Scientist: The target is a DUF5615 domain-containing protein from Candidatus Roizmanbacteria, possibly just one domain of it, and the binder is an 82-residue minibinder.

Target: MKFLVDENIPHSLIAFFIEKNYEILDVKNSKYHQANDEELSDLSVKENYIIITFDKDFLGIKKKQKQLRCIILNLSTLDVDYLKSYLEILFKKHKNILEKNNFLIFCKRDELVVF

Starting binder: QPLPSALNVHPLNADTWEDQVVDMFVVLTQGFFRRQGREARNVPAGQLRVRARLEIRDVEPGMPEAEVEAMIDRAVAKIKAQ

This is the structural model for those sequences.
């Protein structure tokens, strides 16, 4: 799986993906550093990235871009150890969703809302 | 900040979930006015839908129904005060 992280994702969380040998595009340290959410959405569909973000605006983008693959971290915390542990549970228990051609996962503390 | 034990899946439709919350707002608001003996005919359903979209801006996907109802009750109280 390939991941695209937007500018607001802590660098220490990116280490989680690197340690798991996932390909990751760190937007703020790439040629796409000035891309808006719609441009990132188009890029992710074209190049088969899963977007990792805190930005709820991707809920609206999902309506326009049905092929979007996105995880919104709506967990009210920037605690990287918590976020890593949450993602580990998500990837372990719901790999079948992550393998689908399109999805948006809205992460809440006790459940996943899946579009 | 406990980790989730289960992460159950709550499916929603991206195109319709907000409209379902708006529908709930309209139905509950009209029912509230009828029970209070007010003349609900002064607030057409179309105008209630416009008002609902302003009042529910902070509703998250998957918000528990009781919490949505509480937001609606507060919003209805504001309409009464006008």
């Amino acid at each position: 799986m390939k991941f695209l992280v937007d500018e607001n994702i802590p660098h220490s969380l990116i280490a989680f993906f690197i340690e798991k040998n996932y390909e990751i595009l760190d937007v703020k340290n790439s040629k796409y550093h000035q891309a808006n959410d719609e441009e990132l959405s188009d890029l992710s569909v074209k190049e088969n990235y899963i977007i990792i973000t805190f930005d709820k605006d991707f809920l609206g983008i999902k309506k326009k871009q049905k092929q979007l693959r996105c995880i919104i971290l709506n967990l009210s915390t920037l605690d990287v150890d918590y976020l890593k542990s949450y993602l580990e549970i998500l990837f372990k228990k719901h790999k079948n969703i992550l393998e689908k051609n399109n999805f948006l996962i809205f992460c809440k503390r006790d459940e996943l809302v899946v579009f | 900040q406990p980790l989730p034990s289960a992460l159950n899946v709550h499916p929603l439709n991206a195109d319709t979930w907000e409209d379902q919350v708006v529908d709930m707002f309209v139905v509950l608001t009209q029912g509230f006015f009828r029970r209070q003996g007010r003349e609900a005919r002064n607030v057409p359903a179309g105008q209630l839908r416009v008002r609902a979209r302003l009042e529910i801006r902070d509703v998250e996907p998957g918000m528990p129904e009781a919490e949505v109802e509480a937001m609606i009750d507060r919003a209805v109280a504001k309409i009464k005060a006008q």

Where is the site?

Colleague: It spans the target's last strands, around F106 to F115, and nearby helices bearing L59, K63, Y86 and I89. All structures and binding effects here are model predictions, so experiments could disagree.

Scientist: If L12I/E60A/P61G were made in the binder, would binding suffer?

Colleague: No, predicted binding improves greatly, making this mutant the reference. Binder I12 keeps its backbone pairing with target V114 and adds side-chain contact there. A60 gives up a salt bridge to target K56, and G61 leaves target L59, F106, V113 and F115. The pose shifts, perhaps helped by glycine's flexibility, but no edit can be credited alone.

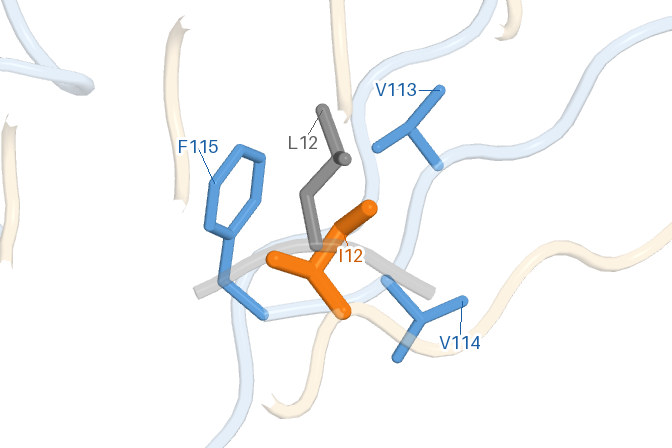
L12I beside target V113, V114 and F115, with the old side chain gray, the new one orange and target residues blue. Each close-up shows one of several predicted models, with close polar atoms joined by dashes; the text follows the consensus of the predictions, so the two can differ.

Scientist: I need a binder at least as good as the reference. Does L3I/N8A clear that bar?

Colleague: No, it is predicted to fall short. Binder L3 lies against target Y82, S85, Y86 and I89, whereas isoleucine, branched nearer the backbone, reaches only S85. A8 keeps the strand pairing but loses the side-chain hydrogen bond to target D110. Either loss could matter.

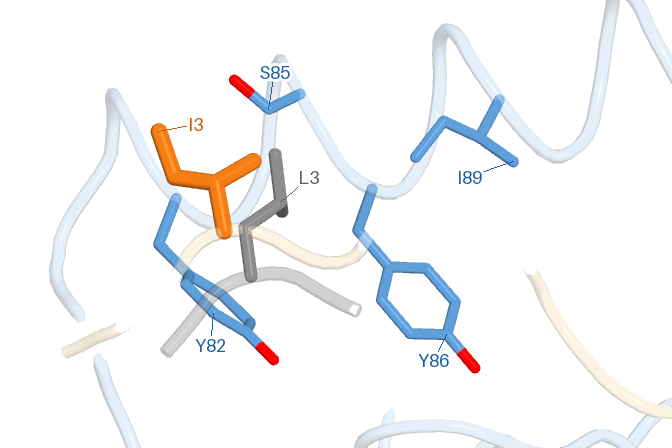
L3I with target Y82, S85, Y86 and I89.

Scientist: Does P2S/E55V enhance binding?

Colleague: No, it reduces predicted binding. Binder position 2 loses its backbone hydrogen bond to target Y82, possibly because serine holds the loop less firmly than proline. Valine cannot replace the salt bridge from binder E55 to target K108.

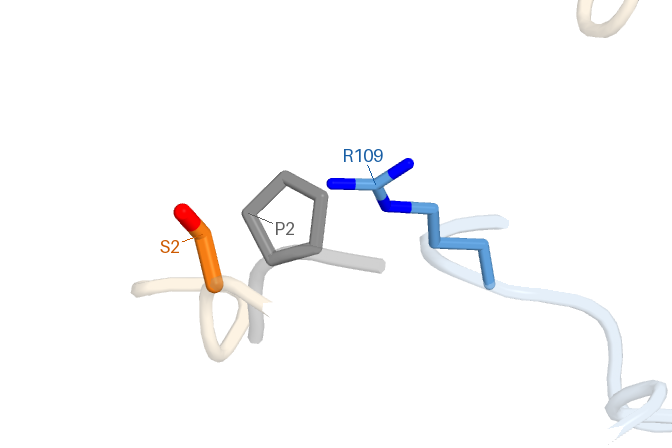
P2S near target R109.

Scientist: Would P2S/R35F be a step backward?

Colleague: Yes, modelled binding worsens. The bond to target Y82 goes again. Phenylalanine removes binder R35's like-charge encounter with target R109, but also its salt bridges to target D110 and E111, which may be worth more.

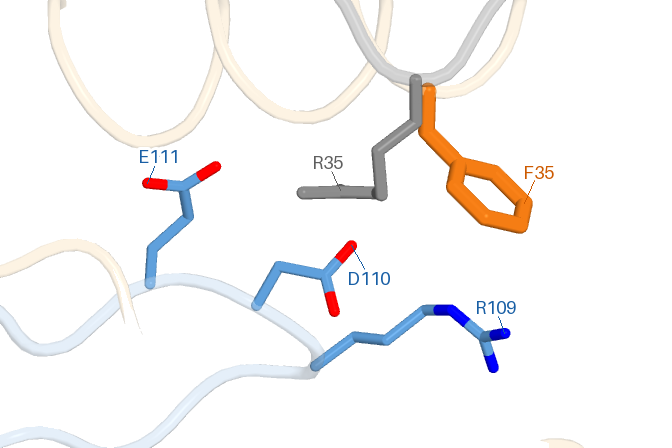
R35F with target R109, D110 and E111.

Scientist: Would binding suffer with Q1I/I12L?

Colleague: No, it is expected to hold steady, so the reference stays. Binder I1 trades a hydrogen bond to the backbone of target L75 for contact with S76, T77 and R109. Binder L12 touches the same residues as isoleucine, suggesting either hydrophobic shape fits.

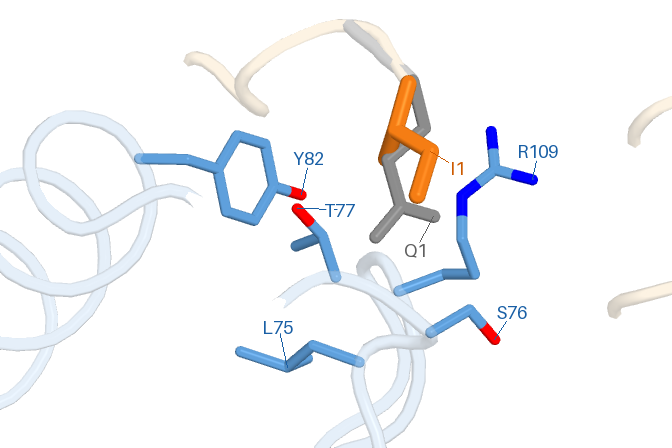
Q1I among target L75, S76, T77, Y82 and R109.

Scientist: Does P2E/L28V at least match the reference?

Colleague: No, the prediction is worse. Glutamate, like serine, loses the backbone bond to target Y82. On the binder's first helix, L28 touches target F106 and K108, while the shorter valine misses the aromatic ring.

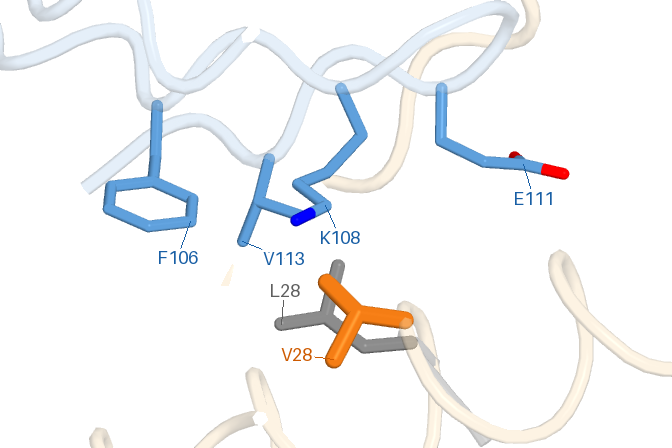
L28V with target F106, K108, E111 and V113.

Scientist: Does A6L/L7D/R35F strengthen binding?

Colleague: No, computed binding weakens. Binder L7 occupies a hydrophobic patch formed by target Y86, I89, L90 and L112. Aspartate instead pairs with target K93, and binder L6 takes over the patch. That substitution may be imperfect, or the cost may lie in F35 losing the salt bridges.

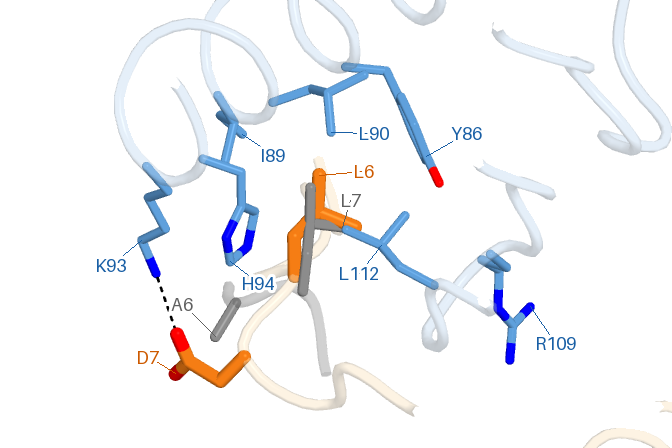
L7D and A6L with target Y86, I89, L90, K93, H94, R109 and L112.

Scientist: Would P4K/V9A set the binder back?

Colleague: Yes, severely in the prediction, and the mutant has no reliable placement. In the reference, binder P4 meets target Y86 and D110, and binder V9 nestles against target H94, I97 and L112. Losing proline's rigidity or valine's bulk could loosen this segment, though that is inference.

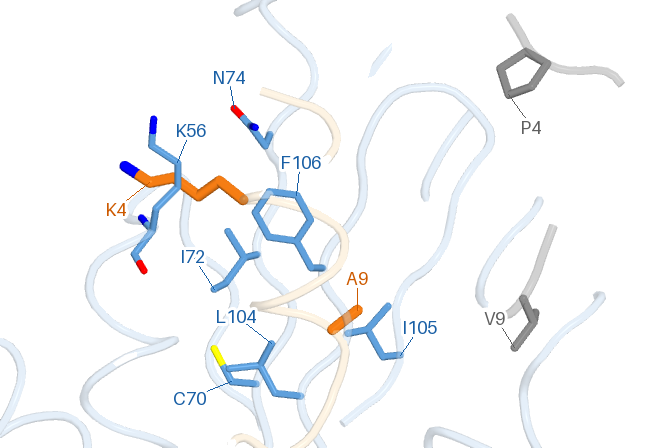
P4K and V9A laid onto the reference pose, with target K56, C70, I72, N74, L104, I105 and F106.

Scientist: If N8I/M24T were made, would binding suffer?

Colleague: Yes, predicted binding drops sharply, again with no trustworthy pose. Isoleucine cannot make binder N8's side-chain bond to target D110. Binder M24 spans target L59, F106, V113 and F115, a hydrophobic surface that small, polar threonine probably covers poorly.

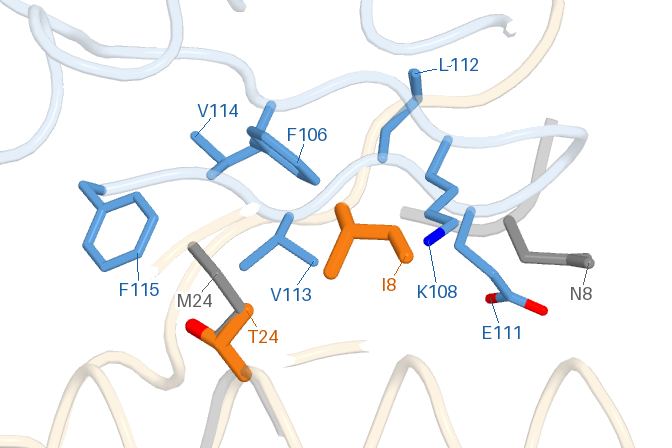
N8I and M24T laid onto the reference pose, with target F106, K108 and E111 through F115.

Scientist: Is Q1R/L3Y/R35D at least as good as the reference?

Colleague: No, it is expected to bind less well. Binder R1 finds no lasting partner, and the larger Y3 touches target D81 while leaving Y86 and I89. Binder D35 pairs with target R109, but sits near the like-charged D110 and forfeits arginine's bridges.

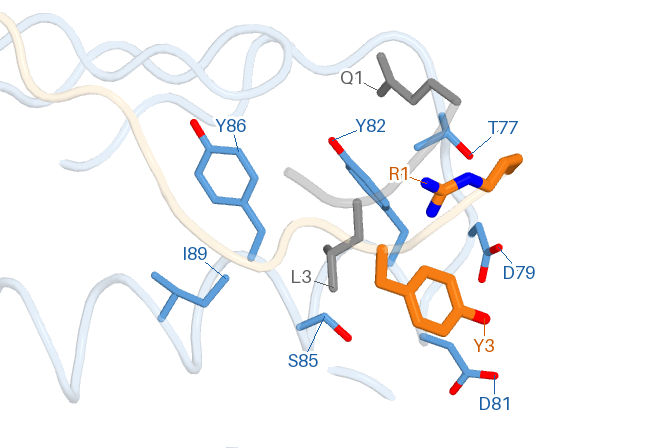
L3Y and Q1R with target T77, D79, D81, Y82, S85, Y86 and I89.

Scientist: Does V9I/H10K/E55A enhance binding?

Colleague: No, it greatly reduces modelled binding. Binder I9 swaps target L112 for V114. K10 keeps the backbone pairing but loses histidine's hydrogen bond to target E111, and A55 drops the bridge to target K108. These losses may add up.

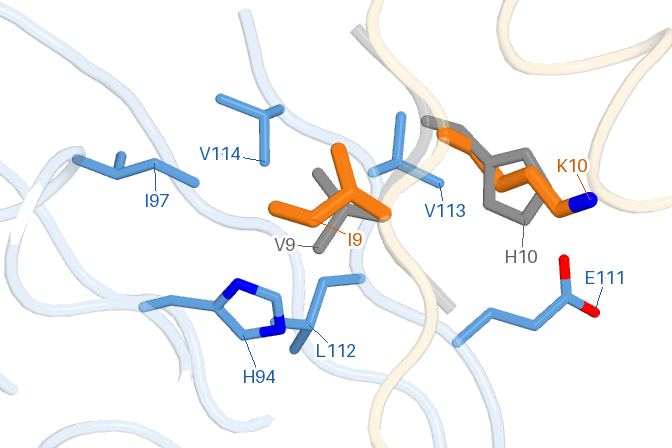
H10K and V9I with target H94, I97 and E111 through V114.

Scientist: Would I12L/Q30M be a step backward?

Colleague: No, it is a predicted step forward and becomes the reference. Binder L12 retains target V113, V114 and F115, and position 30 has no stable target contact before or after. Elsewhere, binder V21 gains target F115 and binder L28 gains target E111. Methionine might subtly adjust that helix, but the edited residues' contacts don't explain the gain.

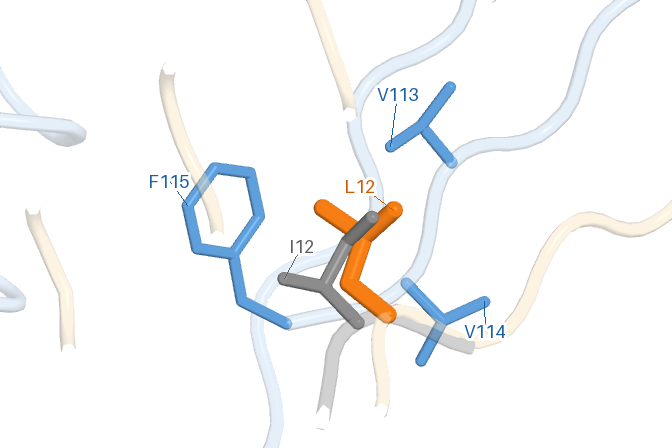
I12L against target V113, V114 and F115.

Scientist: Would S5K/A75V hurt binding?

Colleague: No, computed binding improves, so this is now the reference. Binder S5 only grazes target I89 and K93, and neither new residue holds a target contact. Binder L7 regains target H94, while the new V21 and L28 contacts disappear. Any benefit seems indirect.

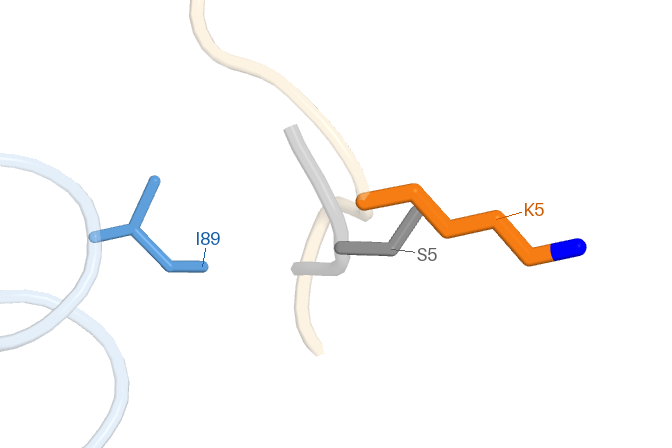
S5K near target I89.

Scientist: Does E18K/R35Q measure up to the reference?

Colleague: No, it is predicted to fall far short. Reversing the charge at binder position 18 removes its salt bridge to target K63. Neutral Q35 still touches target R109 but no longer bridges to D110 and E111. Charge pairing thus suffers in separate parts of the site.

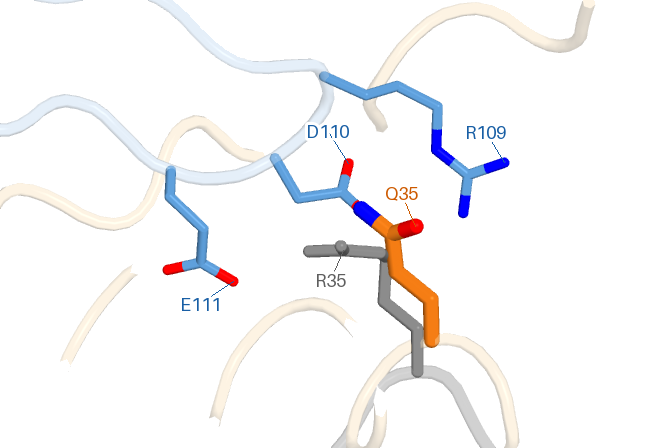
R35Q with target R109, D110 and E111.

Scientist: Does W17F/R35L/E55K improve binding?

Colleague: No, expected binding is much weaker. Binder F17 keeps tryptophan's partners, target L59, K62, K63 and F115, so the charges are likelier culprits. L35 loses the acidic partners, and K55 puts a positive charge beside target K108, where glutamate formed a salt bridge.

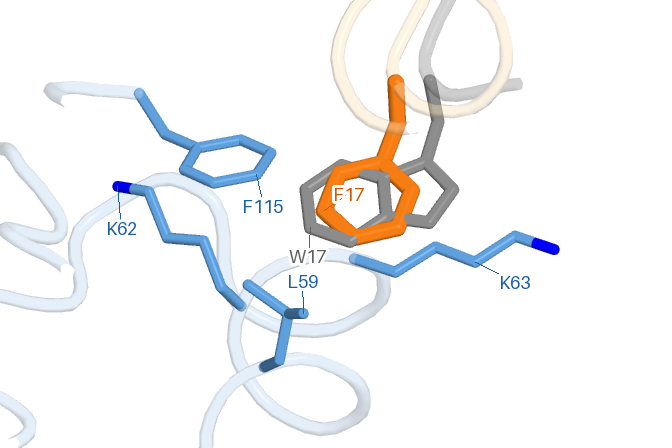
W17F with target L59, K62, K63 and F115.

Scientist: Would L7R/D58T be a step backward?

Colleague: Yes, a large one in the prediction. Binder R7 keeps target Y86 and bonds to R109's backbone, but abandons I89, L90 and L112, with no neighboring leucine stepping in. Binder T58 retains a backbone bond to target K56, yet loses aspartate's bridges to K56 and K108 and its hydrogen bond to N74.

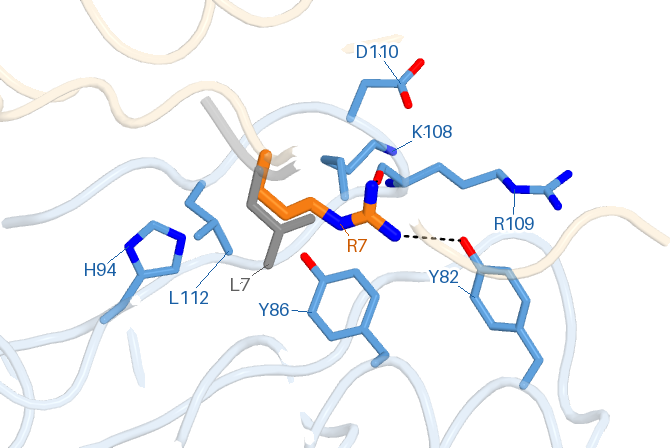
L7R with target Y82, Y86, H94, K108, R109, D110 and L112.

Scientist: Which design is best overall?

Colleague: The one carrying S5K/Q30M/E60A/P61G/A75V, with position 12 back to leucine. It is predicted to bind far better than the start, with a confidently modelled interface.

Final binder: QPLPKALNVHPLNADTWEDQVVDMFVVLTMGFFRRQGREARNVPAGQLRVRARLEIRDVAGGMPEAEVEAMIDRVVAKIKAQ

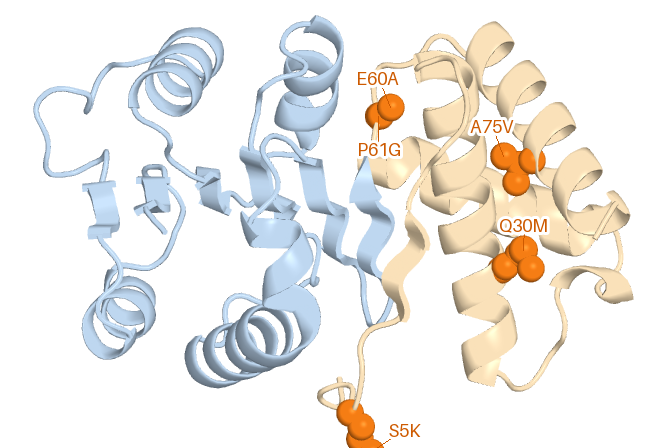
The final complex, target pale blue and binder pale orange, with side chains that differ from the start as orange spheres.

Scientist: So what does this target want from a binder?

Colleague: The predictions favor a strand whose backbone, through binder N8, H10 and L12, pairs with target D110, L112 and V114. They favor leucines at binder positions 3 and 7 against the target's Y86 and I89, valine at 9, and leucine or isoleucine at 12. Hydrophobic binder W17, M24 and L28 cover the surface around target L59, F106 and F115.

Around that core, they favor acidic binder residues at 18, 55 and 58 facing target lysines, and arginines at 34 and 35 facing target D110 and E111, with hydrogen bonds from binder N8 and H10. Binder positions 60 and 61 need no direct contact.

The predictions argue against replacing the prolines at binder positions 2 and 4, shrinking the hydrophobic anchors, putting a charge at 7, or removing those charge pairs. Since every mutant combines edits, each single-position preference remains an inference.